User: The target is a DUF35 domain-containing protein from Pseudomonadota, possibly a single domain of it.

Target sequence: MSGTAPTPASAAADWTTGHEALLYEACSACGQRSYFRRGFCPRCGASPVAVHVSQRKGTVYAVTIVARAPTPEWQALAPYPLLLVDLDAGPRVMAHGTAGLAIGDRVQIGFLRLGGQLIPRAEPISQEDEEASP

Starting minibinder, 71 residues: SDFEEGLREMIEQFLKSIKKRLDNEELEELALEFFESFLFLQGLDPEDREEYREIFEKAFREALEEIEKDE

Modelled complex:
Amino acid sequence: MSGTAPTPASAAADWTTGHEALLYEACSACGQRSYFRRGFCPRCGASPVAVHVSQRKGTVYAVTIVARAPTPEWQALAPYPLLLVDLDAGPRVMAHGTAGLAIGDRVQIGFLRLGGQLIPRAEPISQEDEEASP
Amino acid sequence: SDFEEGLREMIEQFLKSIKKRLDNEELEELALEFFESFLFLQGLDPEDREEYREIFEKAFREALEEIEKDE
């Protein structure tokens, strides 16, 4: 998917443009963090938002199952879990889940390539073992 | 439609899974983030964005109404 709904001023090198990264915006005026790139704060309307790279670790905030997907491609994969994940740095983001994830579980968001598109997918993370990274 | 019904049920399920009460401002922020993320995660055509927005907003409102009826 090329950027048919472009935000060319946002310099988006993230999963929506085929890069394995998750970006978020932080409002300079009110401190609100928001996942999707808008160029303005959804809470207060301020335009000076800063872009940050998430480390993609977080906690499952909510879980649902998609039984009736909007396209035939995704319908073939239904039922599949969708999650809201509270990233450690904020914000709250949506990602595909893996089976068995529950509210409160710690996750690492990786990326899965489906239908020519890169998709964020959360996987379980062991608190004991997962912060072995230097 | 079946998609609209499924969307409402999915949103209702999400809202019920959230352990704390959300005020109106929090719900508006959630609805906005949810719609934008869902649109991208499901590979929906951005040319149809406004049509999907209308469907989503209706489904979100209906899901909230169902939850509030269980008070």

Where is the site?

Model: It centres on the target's strands, including Tyr61 to Val66 and Arg92 to His96, flanked by loops bearing Trp15, Phe36 and Pro70. The binder lays its first two helices across it. All structures and outcomes here are computed, and none is confirmed by experiment.

User: Is binding impaired by p.Leu41Phe?

Model: Not at all; it's predicted to improve, and the mutation is kept. In helix 2, the ring retains leucine's contacts with target Trp15, Met94 and Pro120, trading His96 for Tyr35. It may fill this hydrophobic patch better, though the pose also shifts and binder Glu33 loses its salt bridge to target Arg38.

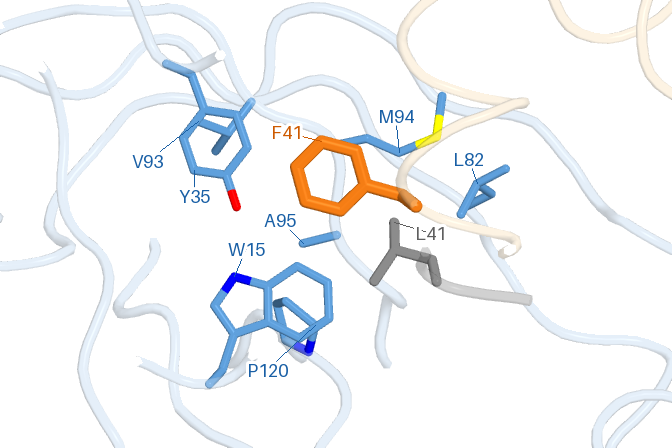
p.Leu41Phe near target Trp15, Tyr35 and Met94, with the old side chain gray, the new orange and target residues blue. Dashes in these pictures mark polar contacts in a single prediction; only those that persist from model to model count as bonds in the text.

User: Claim: p.Glu9Asp and the best design so far bind about equally. True or false?

Model: True, as modelled, so Glu9 stays. This helix 1 residue only grazes target Arg68, and the shorter aspartate makes no lasting contact.

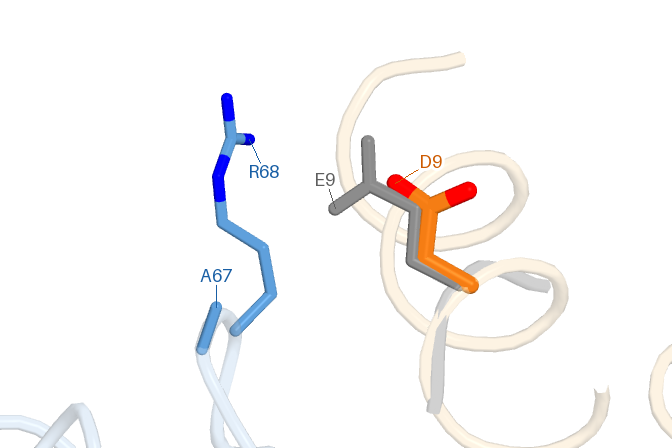
p.Glu9Asp near target Ala67 and Arg68.

User: Does p.Arg49Leu bind more tightly than the best design so far?

Model: No; predicted binding is weaker. Neither side chain engages the target from helix 3, so the cause is unclear, although binder Met10 loses its backbone hydrogen bond to target Thr64.

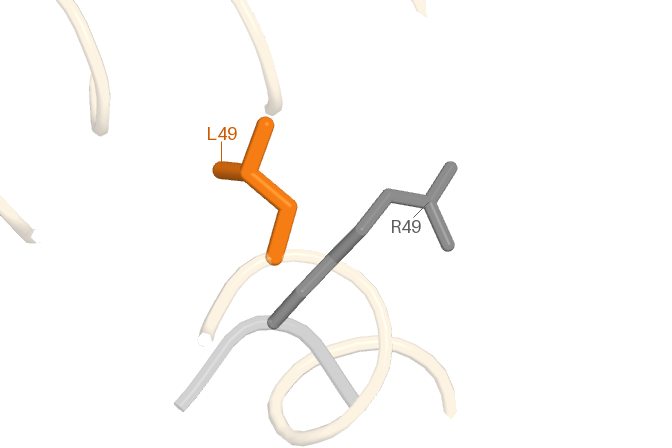
p.Arg49Leu, with the old binder overlaid on the new pose and no target residue nearby.

User: Does p.Leu30Tyr + p.Phe40Leu make the binder less effective?

Model: Yes, in the prediction. In helix 2, position 30 moves from target Tyr61 to Leu84, while position 40 keeps Trp15 and Tyr35 but loses Thr16 and Phe36. Either mutation could be responsible.

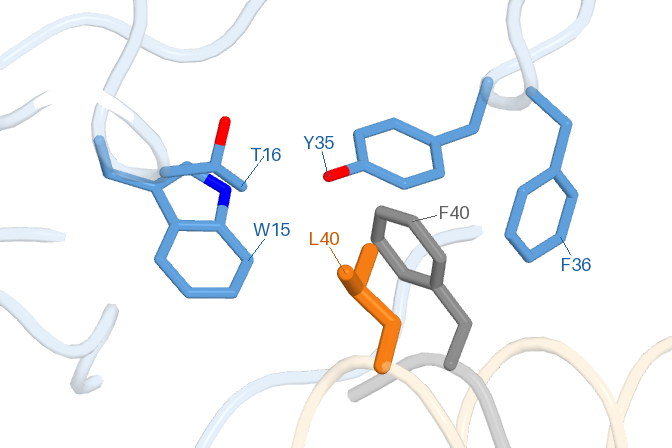
p.Phe40Leu among target Trp15, Thr16, Tyr35 and Phe36.

User: If built, would p.Gly6Gln + p.Phe14His beat the best design so far?

Model: Probably not; it's predicted to fall far short, with no reliable pose. In helix 1, Gly6 skims target Arg68, and Phe14 rests against target Ala62, Thr64 and Leu84. Added bulk at 6 or polarity at 14 could be the trouble.

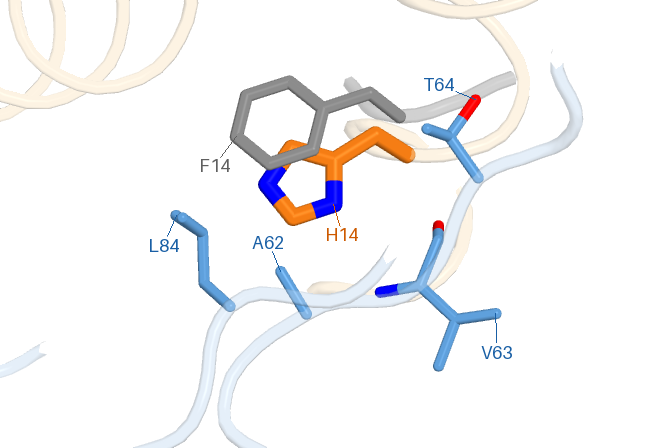
p.Phe14His overlaid on the earlier pose, near target Ala62, Thr64 and Leu84.

User: Would you expect p.Gly6Phe + p.Arg21Ile to loosen the hold?

Model: Yes, the modelled hold loosens greatly, leaving the binder's placement uncertain. Position 6 again grows, and the binder's loop loses Arg21, which hydrogen-bonds to target Tyr61's backbone. Their effects can't be separated.

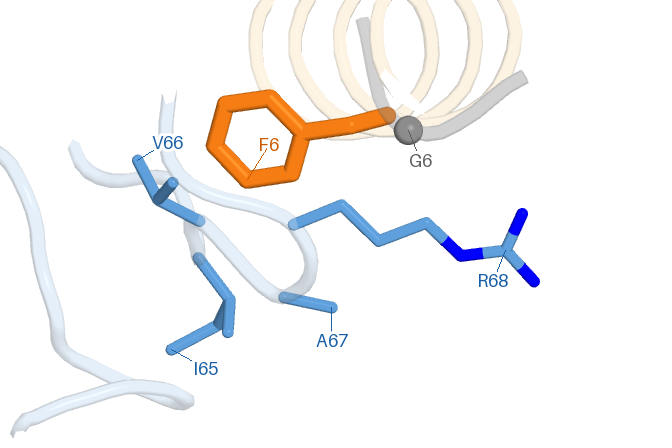
p.Gly6Phe overlaid on the earlier pose, near target Val66 and Arg68.

User: Is binding impaired by p.Gly6Trp alone?

Model: Yes, severely in the prediction, and no trustworthy pose emerges. Glycine may let helix 1 approach the target near Arg68, where a large ring wouldn't fit.

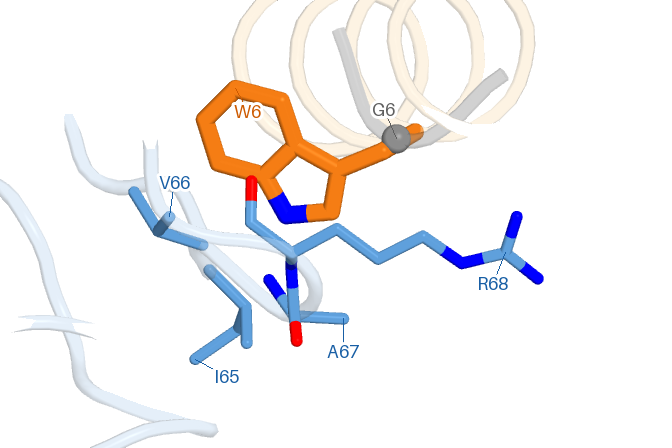
p.Gly6Trp overlaid on the earlier pose, beside target Ile65 to Arg68.

User: Claim: p.Leu30Ala matches the best design so far. True or false?

Model: False; this candidate is predicted to bind worse. Alanine seems too short to replace leucine against target Tyr61, and hydrogen bonds to target Thr64 and Tyr80 disappear elsewhere.

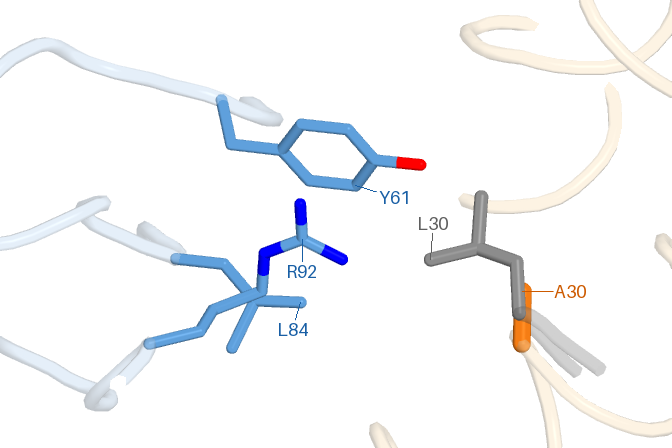
p.Leu30Ala near target Tyr61, Leu84 and Arg92.

User: Does p.Glu9Phe bind more tightly than the best design so far?

Model: No, computed binding is essentially unchanged, so Glu9 remains. Its glancing contact with target Arg68 goes and the ring finds no steady partner, suggesting a peripheral position.

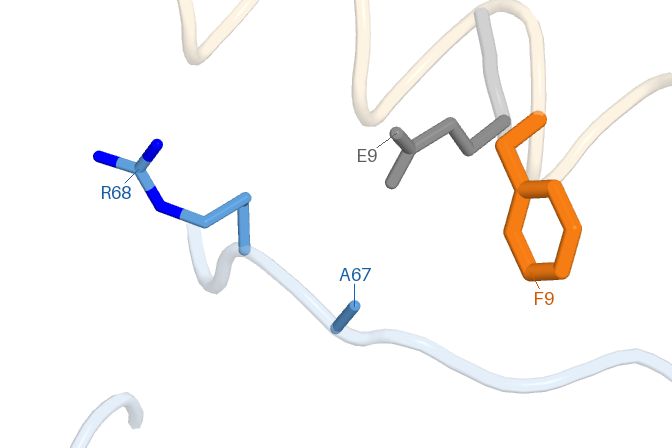
p.Glu9Phe near target Ala67 and Arg68.

User: Does p.Met10Val + p.Ser17Lys render the binder less effective?

Model: Yes, as modelled. In helix 1, Val10 keeps methionine's contact with target Val66 but loses Thr64. Lys17 merely brushes target Val63, whose backbone accepts a hydrogen bond from the small serine. Both losses may matter.

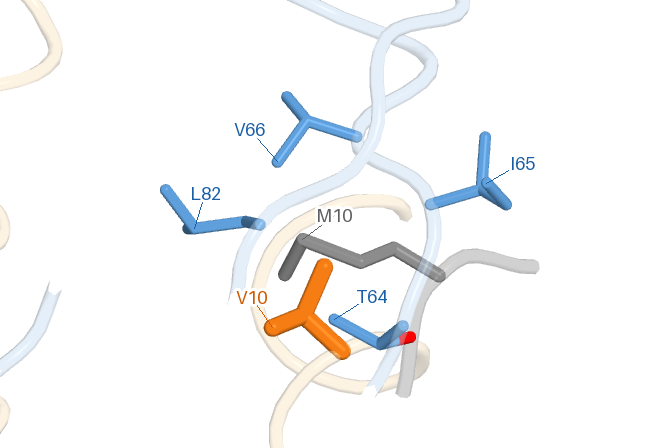
p.Met10Val near target Thr64, Val66 and Leu82.

User: Would p.Glu5Gln + p.Gln13Met, once built, beat the best design so far?

Model: Probably not; it's expected to fall short. Position 5 stays off the target, while Met13 adds target Thr64 to glutamine's Ile65 contact. Helix 2 loses packing against target Tyr35 and Leu82, which may outweigh that gain.

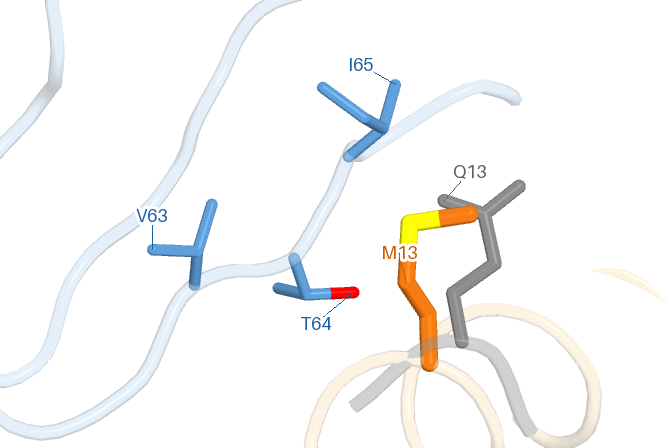
p.Gln13Met beside target Val63, Thr64 and Ile65.

User: Would you expect p.Glu33Lys + p.Phe40Asp to loosen the hold?

Model: Yes, drastically, with no dependable pose predicted. Binder Glu33 forms a salt bridge with target Arg92, which lysine would likely repel. Asp40 puts a short, charged group where phenylalanine meets target Trp15, Tyr35 and Phe36. Either could hurt.

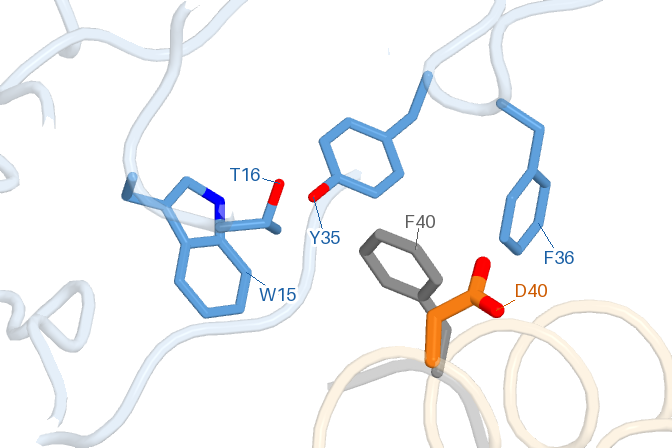
p.Phe40Asp with target Trp15, Tyr35 and Phe36.

User: Is binding impaired by p.Phe14Met?

Model: No, predicted binding is enhanced, and Met14 is carried forward with Phe41. It still touches target Thr64 but gives up the backbone hydrogen bond there and the packing against Ala62 and Leu84. These contacts don't explain the gain; perhaps a flexible chain fits more easily.

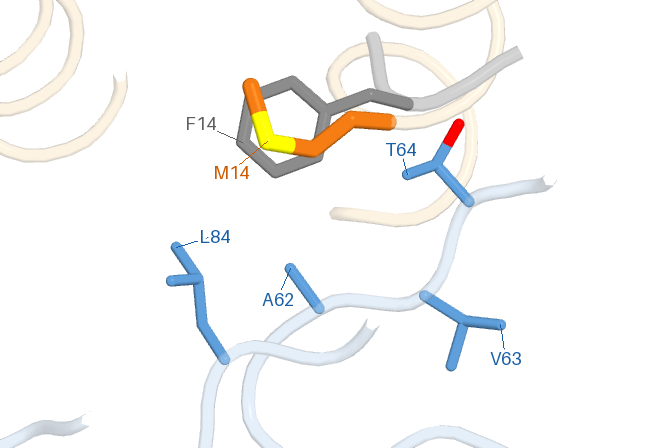
p.Phe14Met near target Ala62, Thr64 and Leu84.

User: Claim: p.Glu33Ser and the best design so far bind about equally. True or false?

Model: False; computed binding is far worse. Short, neutral serine hardly reaches target Arg92, so the lost salt bridge is a likely cause. Binder Phe40 and Phe41 also leave target Tyr35.

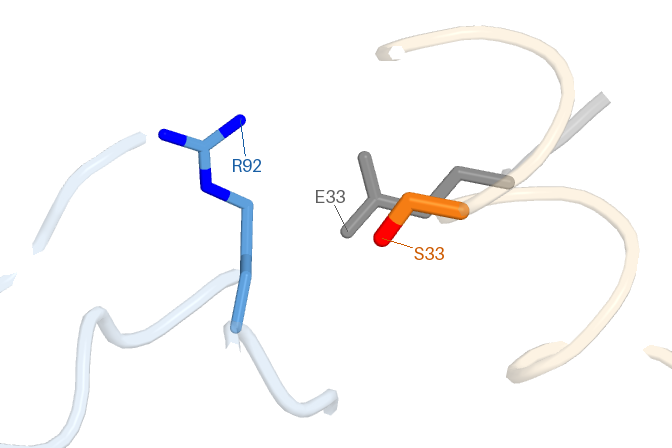
p.Glu33Ser beside target Arg92.

User: Does p.Glu36Asp bind more tightly than the best design so far?

Model: No; predicted binding is much weaker. Both acids touch target Phe36 from helix 2, but binder Glu33's bridge to target Arg92 disappears, as does packing against target Tyr35. The shorter chain may alter how the helix sits.

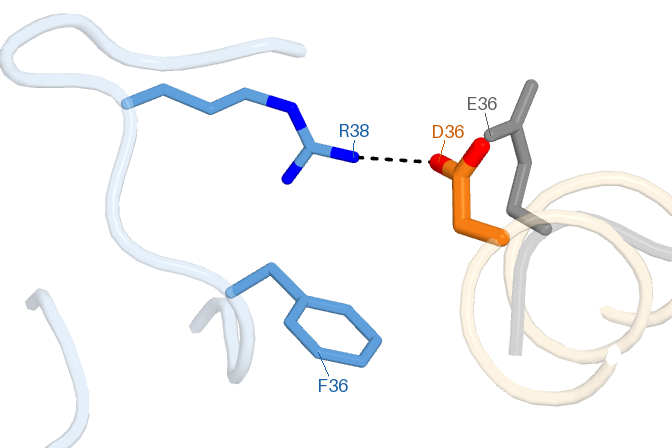
p.Glu36Asp near target Phe36 and Arg38.

User: Does p.Ser37His + p.Phe40Glu make the binder less effective?

Model: No, it's predicted to be more effective, and both mutations are kept. Where Ser37 touches only target Met94, His37 adds Tyr35, Phe36 and Val93, plus a hydrogen bond to Arg92's backbone. Binder Glu40 loses target Phe36, keeps Trp15, Thr16 and Tyr35, and hydrogen-bonds to that tyrosine. Combining packing with polar bonds may suit this patch, but neither mutation can be credited alone.

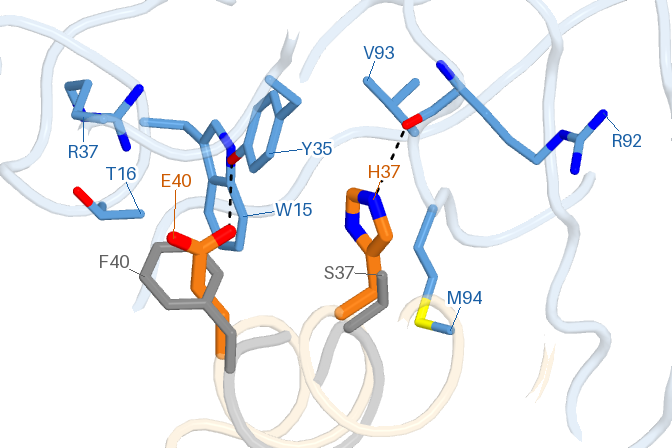
p.Ser37His + p.Phe40Glu among target Trp15, Tyr35, Arg92 and Met94.

User: If built, would p.Gln13Lys beat the best design so far?

Model: Probably not; they're predicted to be even, so Gln13 stays. Its hydrogen bond to target Ile65's backbone gives way to lysine packing against Thr64, apparently a fair exchange.

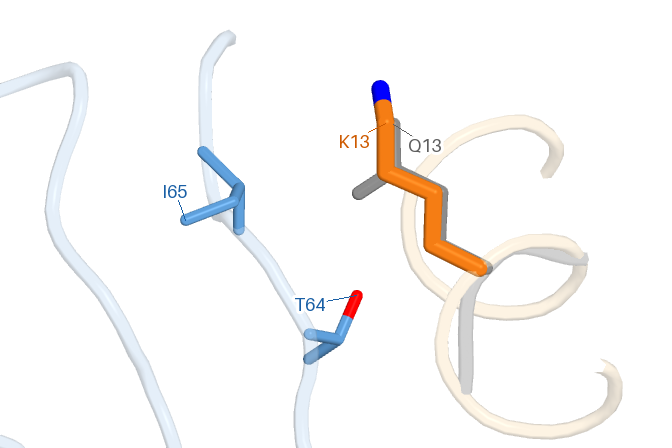
p.Gln13Lys beside target Thr64 and Ile65.

User: Would you expect p.Met10Val alone to loosen the hold?

Model: Yes, the modelled hold loosens sharply. Valine keeps methionine's contacts with target Thr64 and Val66, so these don't explain the drop. Binder Met14 does lose target Thr64, and a short, beta-branched residue may suit the helix poorly.

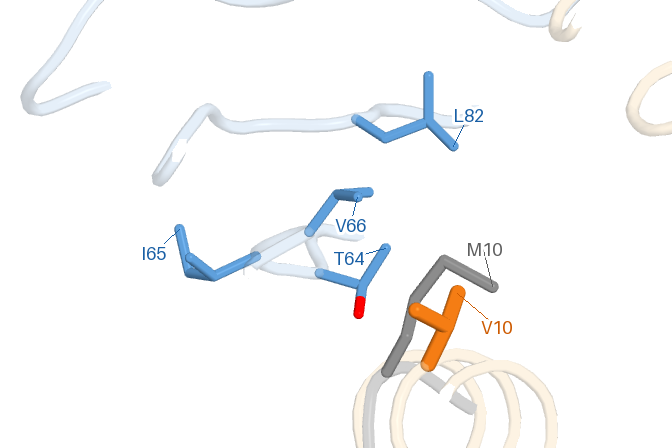
p.Met10Val beside target Thr64, Ile65 and Val66.

User: Which design is best overall?

Model: The one carrying p.Phe14Met + p.Ser37His + p.Phe40Glu + p.Leu41Phe. It's predicted to bind far better than the start, with a confidently modelled interface.

Its sequence: SDFEEGLREMIEQMLKSIKKRLDNEELEELALEFFEHFLEFQGLDPEDREEYREIFEKAFREALEEIEKDE

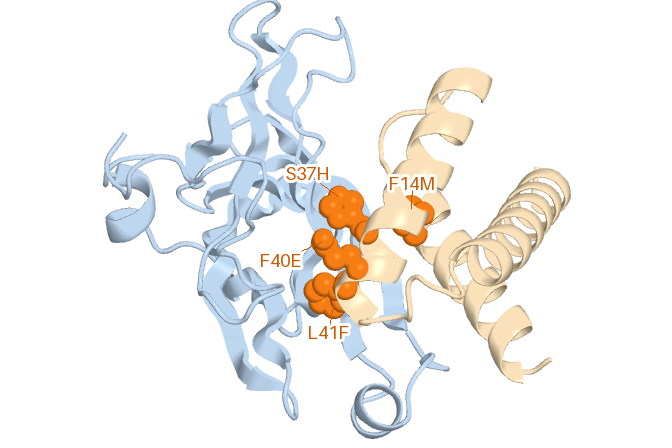
The final complex, with the target pale blue, the binder pale orange and the changed side chains as orange spheres.

User: What does this target want from a binder?

Model: On helix 2, the predictions favor an aromatic Phe41, which ends up among target Trp74, Leu82, Met94 and Pro120, and the pair His37 and Glu40, packing and hydrogen-bonding around target Tyr35 and Arg92. They also favor acidic Glu33 opposite target Arg92, the full length of Glu36 at target Phe36, and leucine over alanine at 30.

On helix 1, they favor flexible methionines at 10 and 14 along target Thr64, with tiny glycine at 6. Position 9 tolerates aspartate or phenylalanine, and 13 accepts lysine. They argue against bulk at 6, valine at 10, removing the charge at 33, shortening 36, and leucine at 49, even though that position lies off the interface.